Interviewer: How does a small helical binder cover a methionine-rich, greasy surface while satisfying the glutamines, serines and charges scattered through it? That is the problem posed by this DUF4398 domain-containing protein from Alphaproteobacteria.

The target: MKIRHFATLMLMAGSLALAGCGDSGGTQAETFVDEMNRIADAVEQVNSEEDARGVAHLIADAQKNMEEASKSLEGMSEAKKAMALAAHAQDMQKAQMRLATAMSKLATRDQDALRIISDEMGKMPRLD

The starting minibinder: SLRELLRLLREVESSPNPEFARPLLQFLSQVIDAVDKGDNPDVIEKAVKTAQWLYRNYRLFAR

Predicted structure:
């Protein structure tokens, strides 16, 4: 590969990376939506206690990522934060409902798996 | 745990953003129905943990 072709390829790759770096608030809001959907997908596919333990680990990692995203959102101007939240409101609503539905279905088919996953959820501090 | 459920319901109902609150209200309504039917208390407690976790993360998302 000639140096001229390599430099051109690097510029195009750099431009794609910059074009992919959108609104920082949007990226942080997407983290919440993506993590909720990842957990919901994993809960929907639970078929064993080992699967449930894997979901518990996923929840712990997701919680850390969502807490970091929340701190980033709090550091933004009120207007920018409001725009990011509004842009992802429907997706967040869908992800929350999907996860709630997945947990309800798990409760009807595997209470040991439900216990493992919900115990991880219960490690989060209680509200007030 | 019924006290915790009712407190959570009131907090979610008072939310200024109904689009974020609606899935939590729907899930909480299902949990309340399960309590009224006399369903397994262990399942109800796990559902309350799930609802609390969803609400806490909604607070993180929307705070």
């Amino acid at each position: 590969m000639k140096i001229r072709h390599f430099a051109t390829l690097m510029l195009m790759a750099g431009s794609l990376a910059l074009a992919g770096c959108g609104d920082s608030g949007g990226t942080q809001a997407e983290t919440f939506v993506d993590e909720m959907n990842r957990i919901a997908d994993a809960v929907e596919q639970v078929n064993s206690e080992e699967d449930a333990r894997g979901v518990a680990h996923l929840i712990a990692d997701a919680q850390k990522n969502m807490e970091e995203a929340s701190k980033s959102l709090e550091g933004m101007s009120e207007a920018k934060k409001a725009m990011a939240l509004a842009a992802h409101a429907q997706d967040m609503q869908k992800a929350q409902m999907r996860l709630a539905t997945a947990m309800s279905k798990l409760a009807t088919r595997d209470q040991d798996a439900l216990r493992i996953i919900s115990d991880e959820m219960g490690k989060m501090p209680r509200l007030d | 745990s019924l006290r915790e459920l009712l407190r959570l319901l009131r907090e979610v109902e008072s939310s200024p953003n109904p689009e974020f609150a609606r899935p939590l209200l729907q899930f909480l309504s299902q949990v309340i129905d399960a309590v009224d039917k006399g369903d397994n208390p262990d399942v109800i407690e796990k559902a309350v943990k799930t609802a609390q976790w969803l609400y806490r993360n909604y607070r993180l998302f929307a705070r």

Designer: Nonpolar side chains need a snug fit, and buried polar groups need partners. All structures and binding outcomes here are computed predictions, not experimental measurements.

Interviewer: Each round alters the incumbent, the best binder so far. Take E19S+L54I. Glu19 in helix 2 grazes target Ala89 and Gln93; Leu54 in helix 3 rests on target Met36 and Ala100.

Designer: Predicted affinity falls. Ser19 stays peripheral, while Ile54 leaves target Met36 and meets Gln96 and Leu99. Isoleucine's branching near the backbone may suit this helix less well.

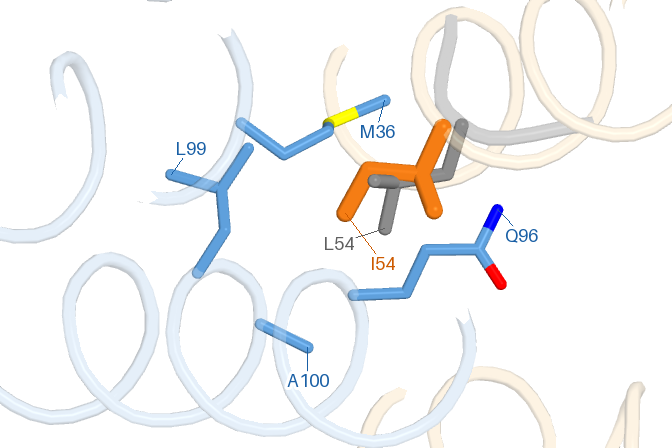
L54I, with the old side chain gray, the new one orange, and target Met36, Gln96, Leu99 and Ala100 blue. Each close-up shows one of several predicted models, with close polar atoms joined by dashes; only those that persist from model to model count as bonds in the text.

Interviewer: And R56K+Y58N, in helix 3? Arg56 lies against target Met124 and Leu127; Tyr58 brushes target Gln96.

Designer: It is inferior by the score. Asn58 contacts target Met92 and Gln96, but Lys56 loses target Leu127, perhaps through its shorter reach.

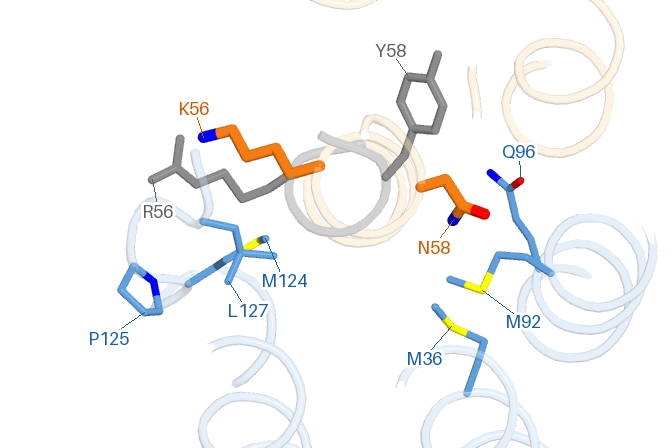
R56K+Y58N near target Met92, Gln96, Met124 and Leu127.

Interviewer: What about R22P+K46L+L54N? Arg22 skims target Gln93, Lys46 meets target Leu114, Arg115 and Ser118, and Leu54 covers target Met36 and Ala100.

Designer: Binding is less likely, by the model. Leu46 keeps those neighbors, Pro22 has no lasting contact, and Asn54 hydrogen-bonds to target Gln96. Lost nonpolar packing or a proline in helix 2 could be responsible.

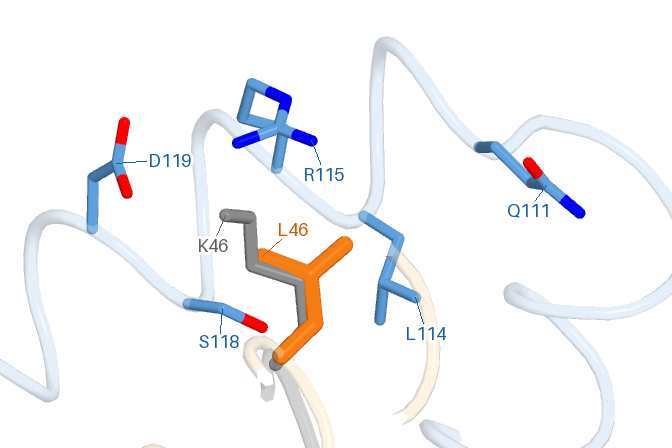
K46L beside target Leu114, Arg115 and Ser118.

Interviewer: F20Y+R63S? Phe20 in helix 2 touches target Leu85, Ala89 and Met92. Terminal Arg63 bonds with target Ser70, Glu74 and Lys81.

Designer: Predicted affinity drops. Tyr20 moves to target Gln93 and Ser63 disengages. Losing arginine's salt bridge and hydrogen bonds may matter, though neither substitution is isolated.

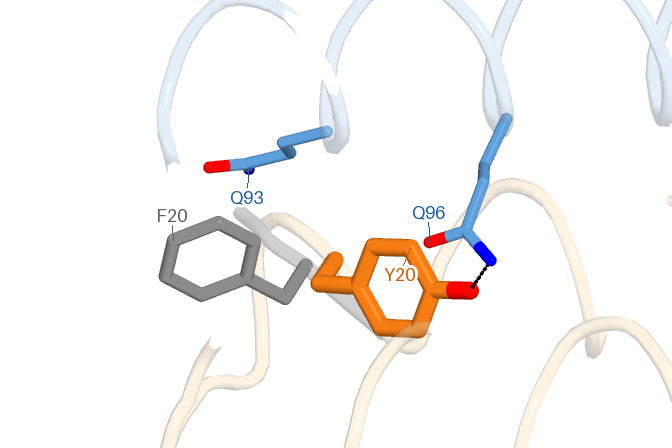
F20Y near target Gln93 and Gln96, with the old binder overlaid on the new pose.

Interviewer: E11M+Y58F+R63L also replaces that arginine. Glu11 in helix 1 and Tyr58 only graze target Leu127 and Gln96, respectively.

Designer: By the score, it is inferior. Met11 and Leu63 find no stable partner, and Phe58 remains marginal. Leucine cannot pair with target Glu74, a plausible cost.

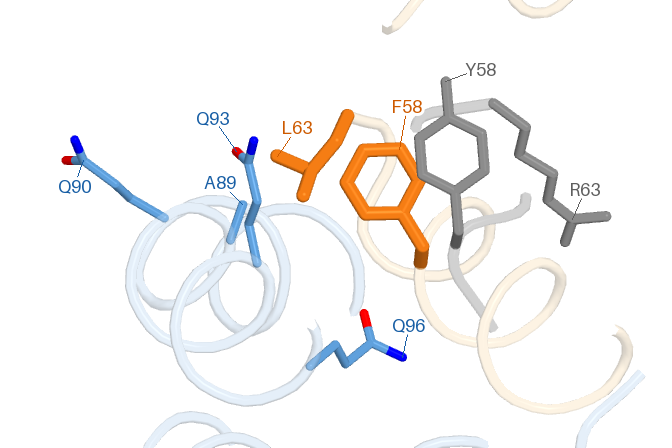
R63L+Y58F with target Gln93 and Gln96, the old binder overlaid on the new pose.

Interviewer: How about N40D+V43A? Loop residue Asn40 brushes target Gln111, against which Val43 sits early in helix 3.

Designer: Predicted affinity falls sharply, and the binder cannot be placed reliably. Alanine may be too small there, but there are no trustworthy contacts to check.

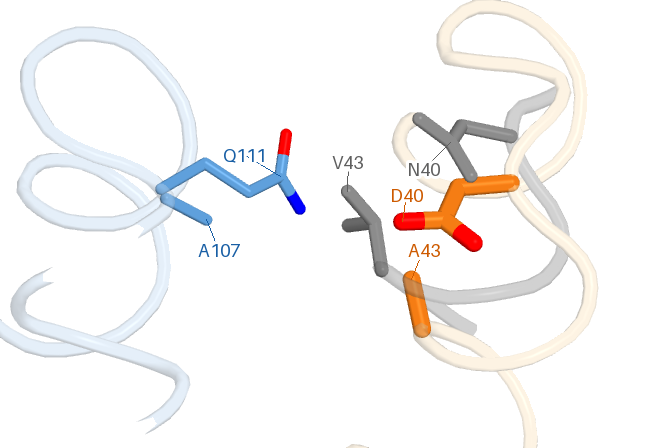
N40D+V43A near target Ala107 and Gln111.

Interviewer: R56D+L60S? Arg56 meets target Met124 and Leu127, while Leu60, late in helix 3, meets target Phe32, Ser70 and Met124.

Designer: This is far less likely to bind, by the model, with no dependable arrangement. Two short polar side chains probably remove too much packing from this pose.

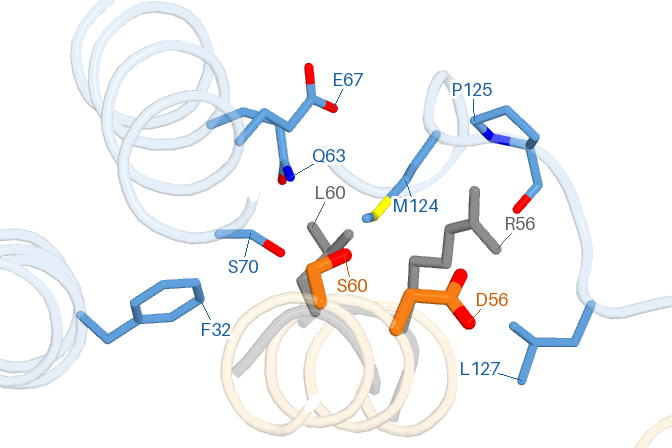
R56D+L60S overlaid on the earlier pose, near target Phe32, Ser70, Met124 and Leu127.

Interviewer: R56N+F61Y+R63S changes both those arginines, plus Phe61, which nestles among target Ala29, Phe32, Leu85 and Met92.

Designer: It is far inferior by the score, and its placement is uncertain. Burying a hydroxyl among nonpolar residues could be costly, as could losing the arginines.

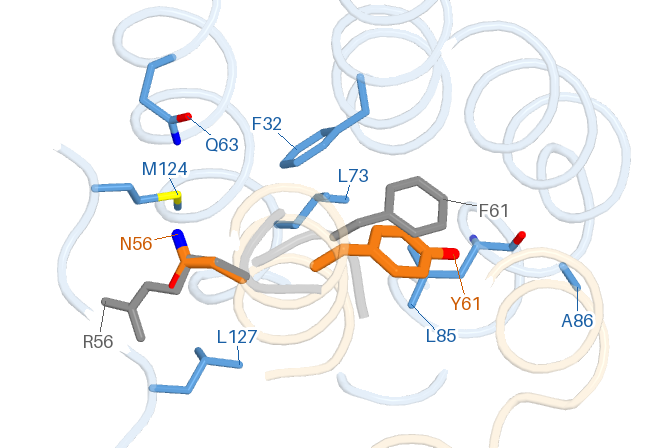
F61Y+R56N overlaid on the earlier pose, near target Phe32, Leu85 and Met124.

Interviewer: K46R+K49R+L60N? Both helix 3 lysines touch target Ser118, Lys49 pairs with target Asp119, and Leu60 covers target Phe32 and Met124.

Designer: Predicted affinity declines. Both arginines form salt bridges with target Asp119, but Arg46 approaches the positive target Arg115, and Asn60 retains only a backbone hydrogen bond. Repulsion and lost packing may outweigh the added bridge.

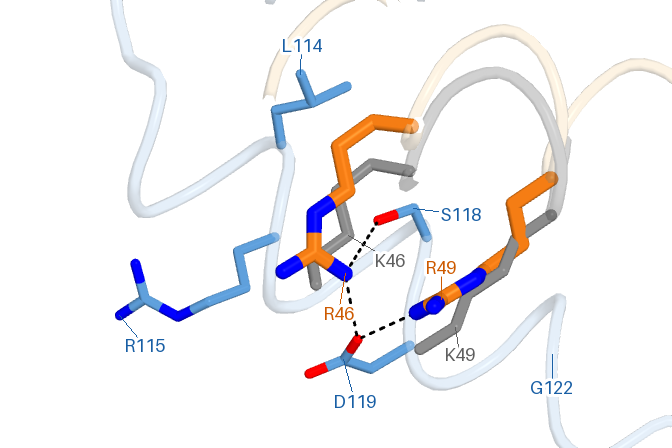
K46R+K49R beside target Arg115, Ser118 and Asp119.

Interviewer: And F20R+F27Y in helix 2? Phe20 lies on the target's Leu85 patch, Phe27 on target Ala100.

Designer: The model makes binding much less likely and settles on no clear pose. A charge on that greasy patch is one suspect, the added hydroxyl another. The starting design remains the incumbent.

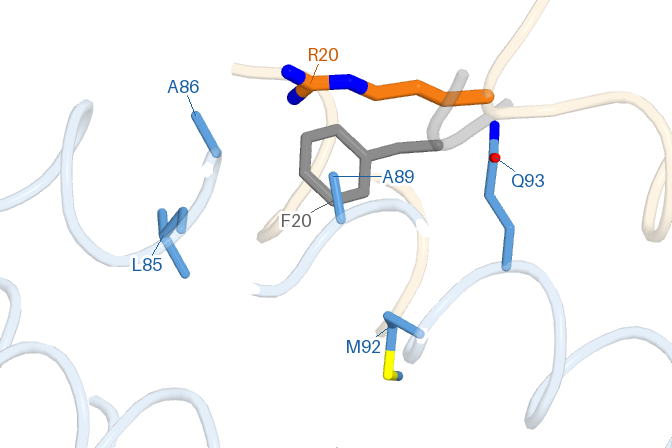
F20R near target Leu85, Ala89 and Met92.

Interviewer: N40D+T50A+L54M? Asn40 skims target Gln111, Thr50 in helix 3 contacts target Met103 and Met121, and Leu54 contacts target Met36 and Ala100.

Designer: Predicted affinity rises, making this the incumbent. The binder shifts: Ala50 sits against target Ser118 and Met121, Met54 against target Leu99, Ala100 and Met103, and Phe27 gains target Met103 and Leu114. Asp40 has no steady partner. Small alanine and flexible methionine may together let the helices settle better.

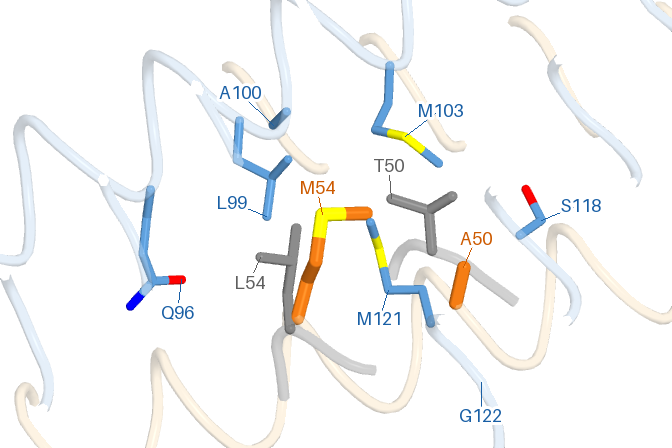
T50A+L54M among target Leu99, Ala100, Met103, Ser118 and Met121.

Interviewer: From there, Q30D+A34L+R56D? In helix 2, Gln30 hydrogen-bonds to the backbone of target Ser104, and Ala34 makes no lasting contact. Arg56 now pairs with target Glu67.

Designer: It is superior by the score and carries forward. Asp30 bonds to target Ser104 and touches Thr108, Leu34 reaches target Gln111, and Asp56 grazes target Arg126 and Leu127. Wider coverage by helix 2 may explain it. R56D also appeared in an earlier loss, so its companions or the pose probably matter.

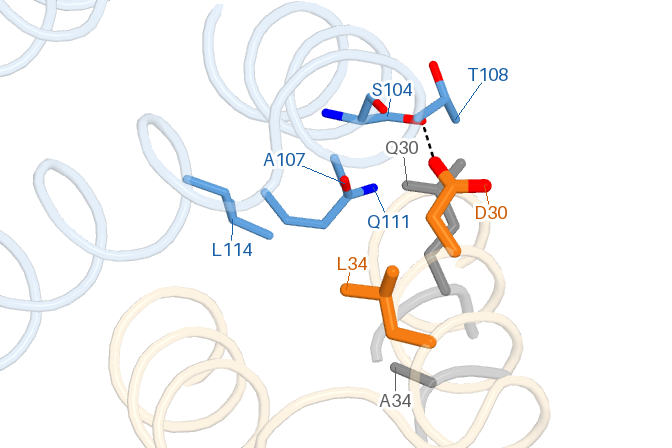
Q30D+A34L beside target Ser104, Thr108 and Gln111.

Interviewer: K37R+N57L+L60S? Lys37 in helix 2 has no steady contact. Asn57 in helix 3 lies among target Met36, Met92 and Leu127, and Leu60 touches target Phe32.

Designer: Binding becomes more likely, by the model, and all three are kept. Leu57 contacts target Phe32, Met92 and Leu127, Ser60 meets target Leu127, and Arg37 stays free. Leucine plausibly suits those greasy surroundings better than asparagine, and may make Leu60 dispensable.

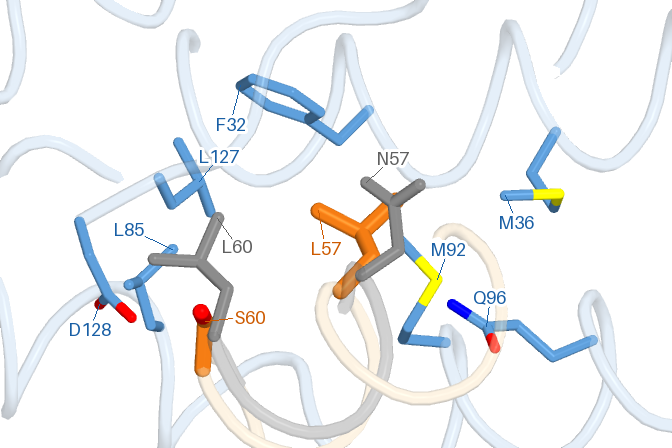
N57L+L60S among target Phe32, Met92 and Leu127.

Interviewer: F20Y+D39G? Phe20 now rests on target Gln93 and Gln96; loop residue Asp39 brushes target Gln111.

Designer: Predicted affinity goes up, giving a new incumbent. Tyr20 keeps both contacts and hydrogen-bonds to target Gln96, while Gly39 stays peripheral. Unlike in the earlier F20Y round, the ring already faces amides, which may favor a hydroxyl. Glycine could also ease the loop.

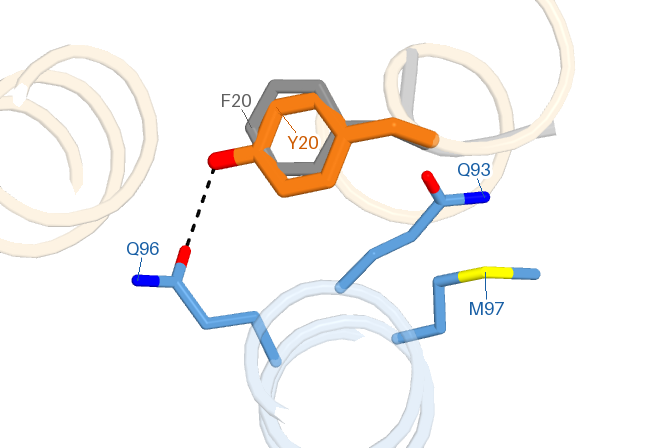
F20Y beside target Gln93, Gln96 and Met97.

Interviewer: P23T+V43L+Y58F? Pro23 in helix 2 touches target Met97, Val43 meets target Gln111, Leu114 and Arg115, and Tyr58 meets target Gln93.

Designer: The result is far inferior by the score. Thr23 adds target Ala100, Leu43 keeps its neighbors, and Phe58 moves to target Gln96. Those contacts hardly explain the drop, though binder Trp53 loses its hydrogen bond to the backbone of target Pro125.

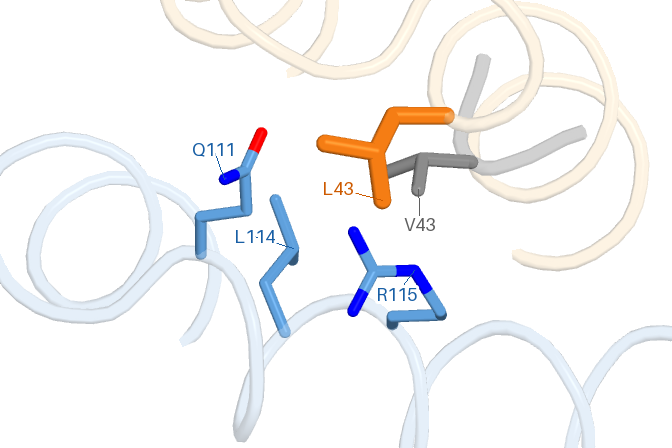
V43L against target Gln111, Leu114 and Arg115.

Interviewer: K46P+L57D+F61P? Lys46 pairs with target Asp119, while Leu57 and Phe61 share target Phe32, Met92 and Leu127.

Designer: Predicted affinity falls steeply. The pose shifts, Pro46 lacks the salt bridge, and Asp57 and Pro61 scarcely reach the target. The prolines probably disturb helix 3, and aspartate is ill suited to burial.

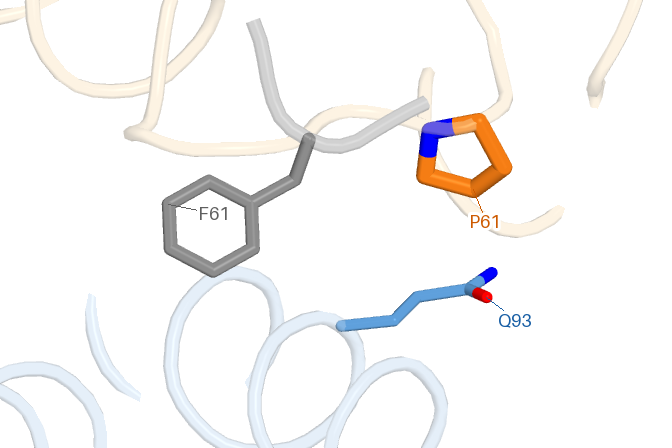
F61P near target Gln93, with the old binder overlaid on the new pose.

Interviewer: R37H+G39S+F61E? Arg37 skims target Ala107, Gly39 skims target Gln111, and Phe61 fills the pocket around target Phe32 and Leu85.

Designer: By the model, it is much less likely to bind. His37 is unengaged and Ser39 bonds to target Gln111, but Glu61 meets only target Met92 and Gln93. Vacating the nonpolar pocket is the likely cost.

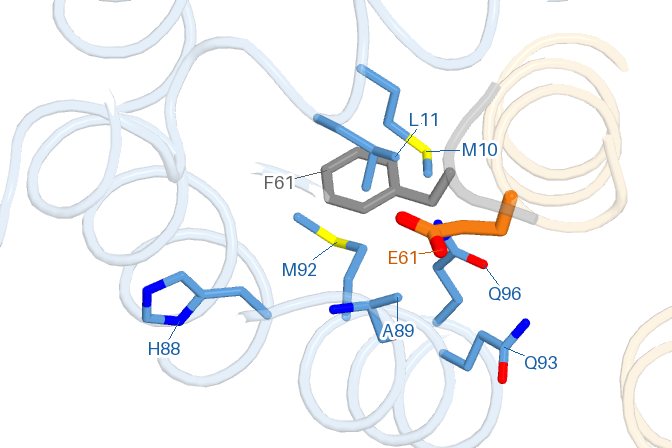
F61E near target His88, Ala89, Met92 and Gln93.

Interviewer: Y20F+A50S+F61K? Tyr20 bonds to target Gln96, Ala50 touches target Ser118 and Met121, and Phe61 occupies that same pocket.

Designer: By the score, it is greatly inferior. Ser50 gains a hydrogen bond to target Ser118, but Phe20 loses tyrosine's. Lys61 touches target Met92 and bonds to the backbone of Ala89, apparently a poor exchange for the ring's broad packing.

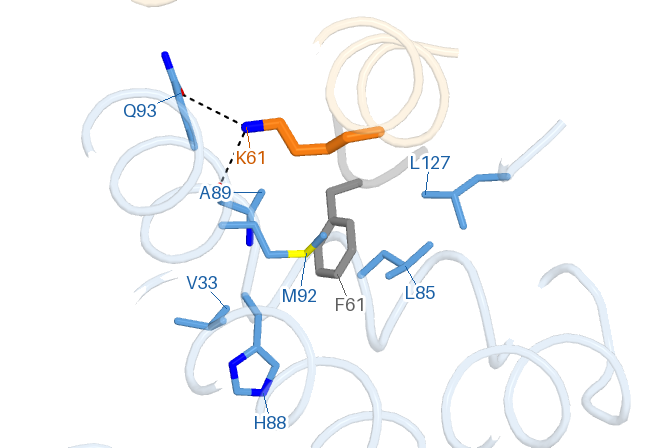
F61K near target Leu85, Ala89 and Met92.

Interviewer: V43Y+K46L+D56E? Val43 lies against target Gln111, Leu114 and Arg115. Lys46 and Asp56 pair with target Asp119 and Arg126, respectively.

Designer: There is a large fall in predicted affinity. Tyr43 bonds to the backbone of target Gln111 but leaves Leu114. Leu46 touches target Arg115 and Asp119, and Glu56 disengages. Losing both salt bridges may compound a poor fit for the bulky tyrosine.

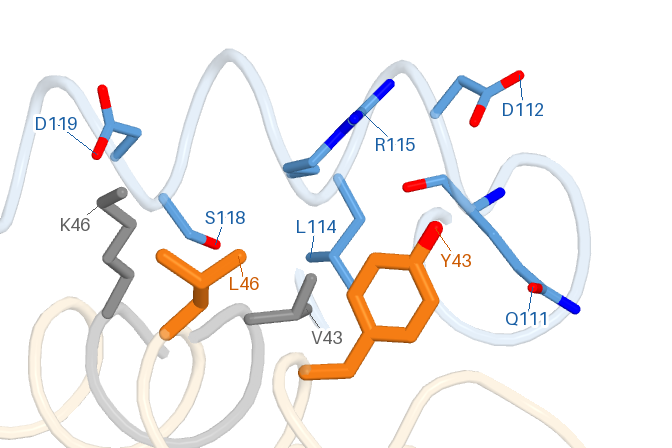
V43Y+K46L beside target Gln111, Leu114, Arg115 and Asp119.

Interviewer: Which design is best overall?

Designer: The incumbent carrying F20Y+Q30D+A34L+K37R+D39G+N40D+T50A+L54M+R56D+N57L+L60S. It is far superior to the start by the score, with a confidently predicted interface.

Its sequence: SLRELLRLLREVESSPNPEYARPLLQFLSDVIDLVDRGGDPDVIEKAVKAAQWMYDLYRSFAR

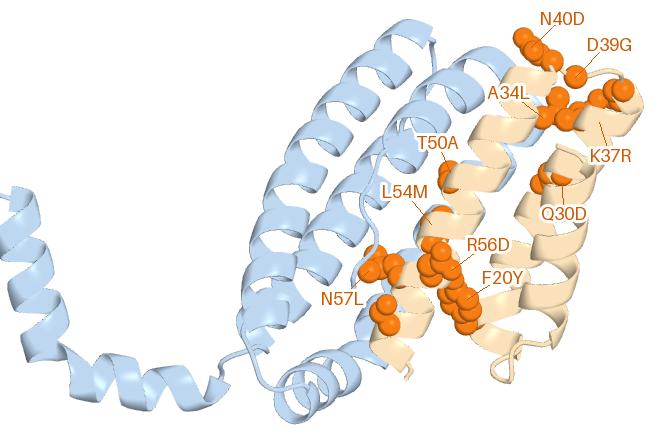
The final complex, with the target pale blue, the binder pale orange, and side chains that differ from the start as orange spheres.

Interviewer: So what does this target want from a binder?

Designer: The predictions favor a nonpolar face along binder helix 3: compact Val43, small Ala50, flexible Met54, and Leu57 and aromatic Phe61 around target Phe32 and Met92. Binder Trp53, never varied, sits among target Met36, Met66, Met121 and Met124, while Phe27 and Leu34 extend the contact along helix 2.

Around that face, they favor matched polar groups: binder Tyr20 and Asp30 hydrogen-bonding to target Gln96 and Ser104, and binder Lys46 and Asp56 pairing with target Asp119 and Arg126.

They disfavor designs that put a polar or charged residue at binder position 61, resize Val43, remove the charge of Lys46, or introduce prolines into helices. Because the substitutions come in groups, these preferences are inferences, and some appear to depend on the pose.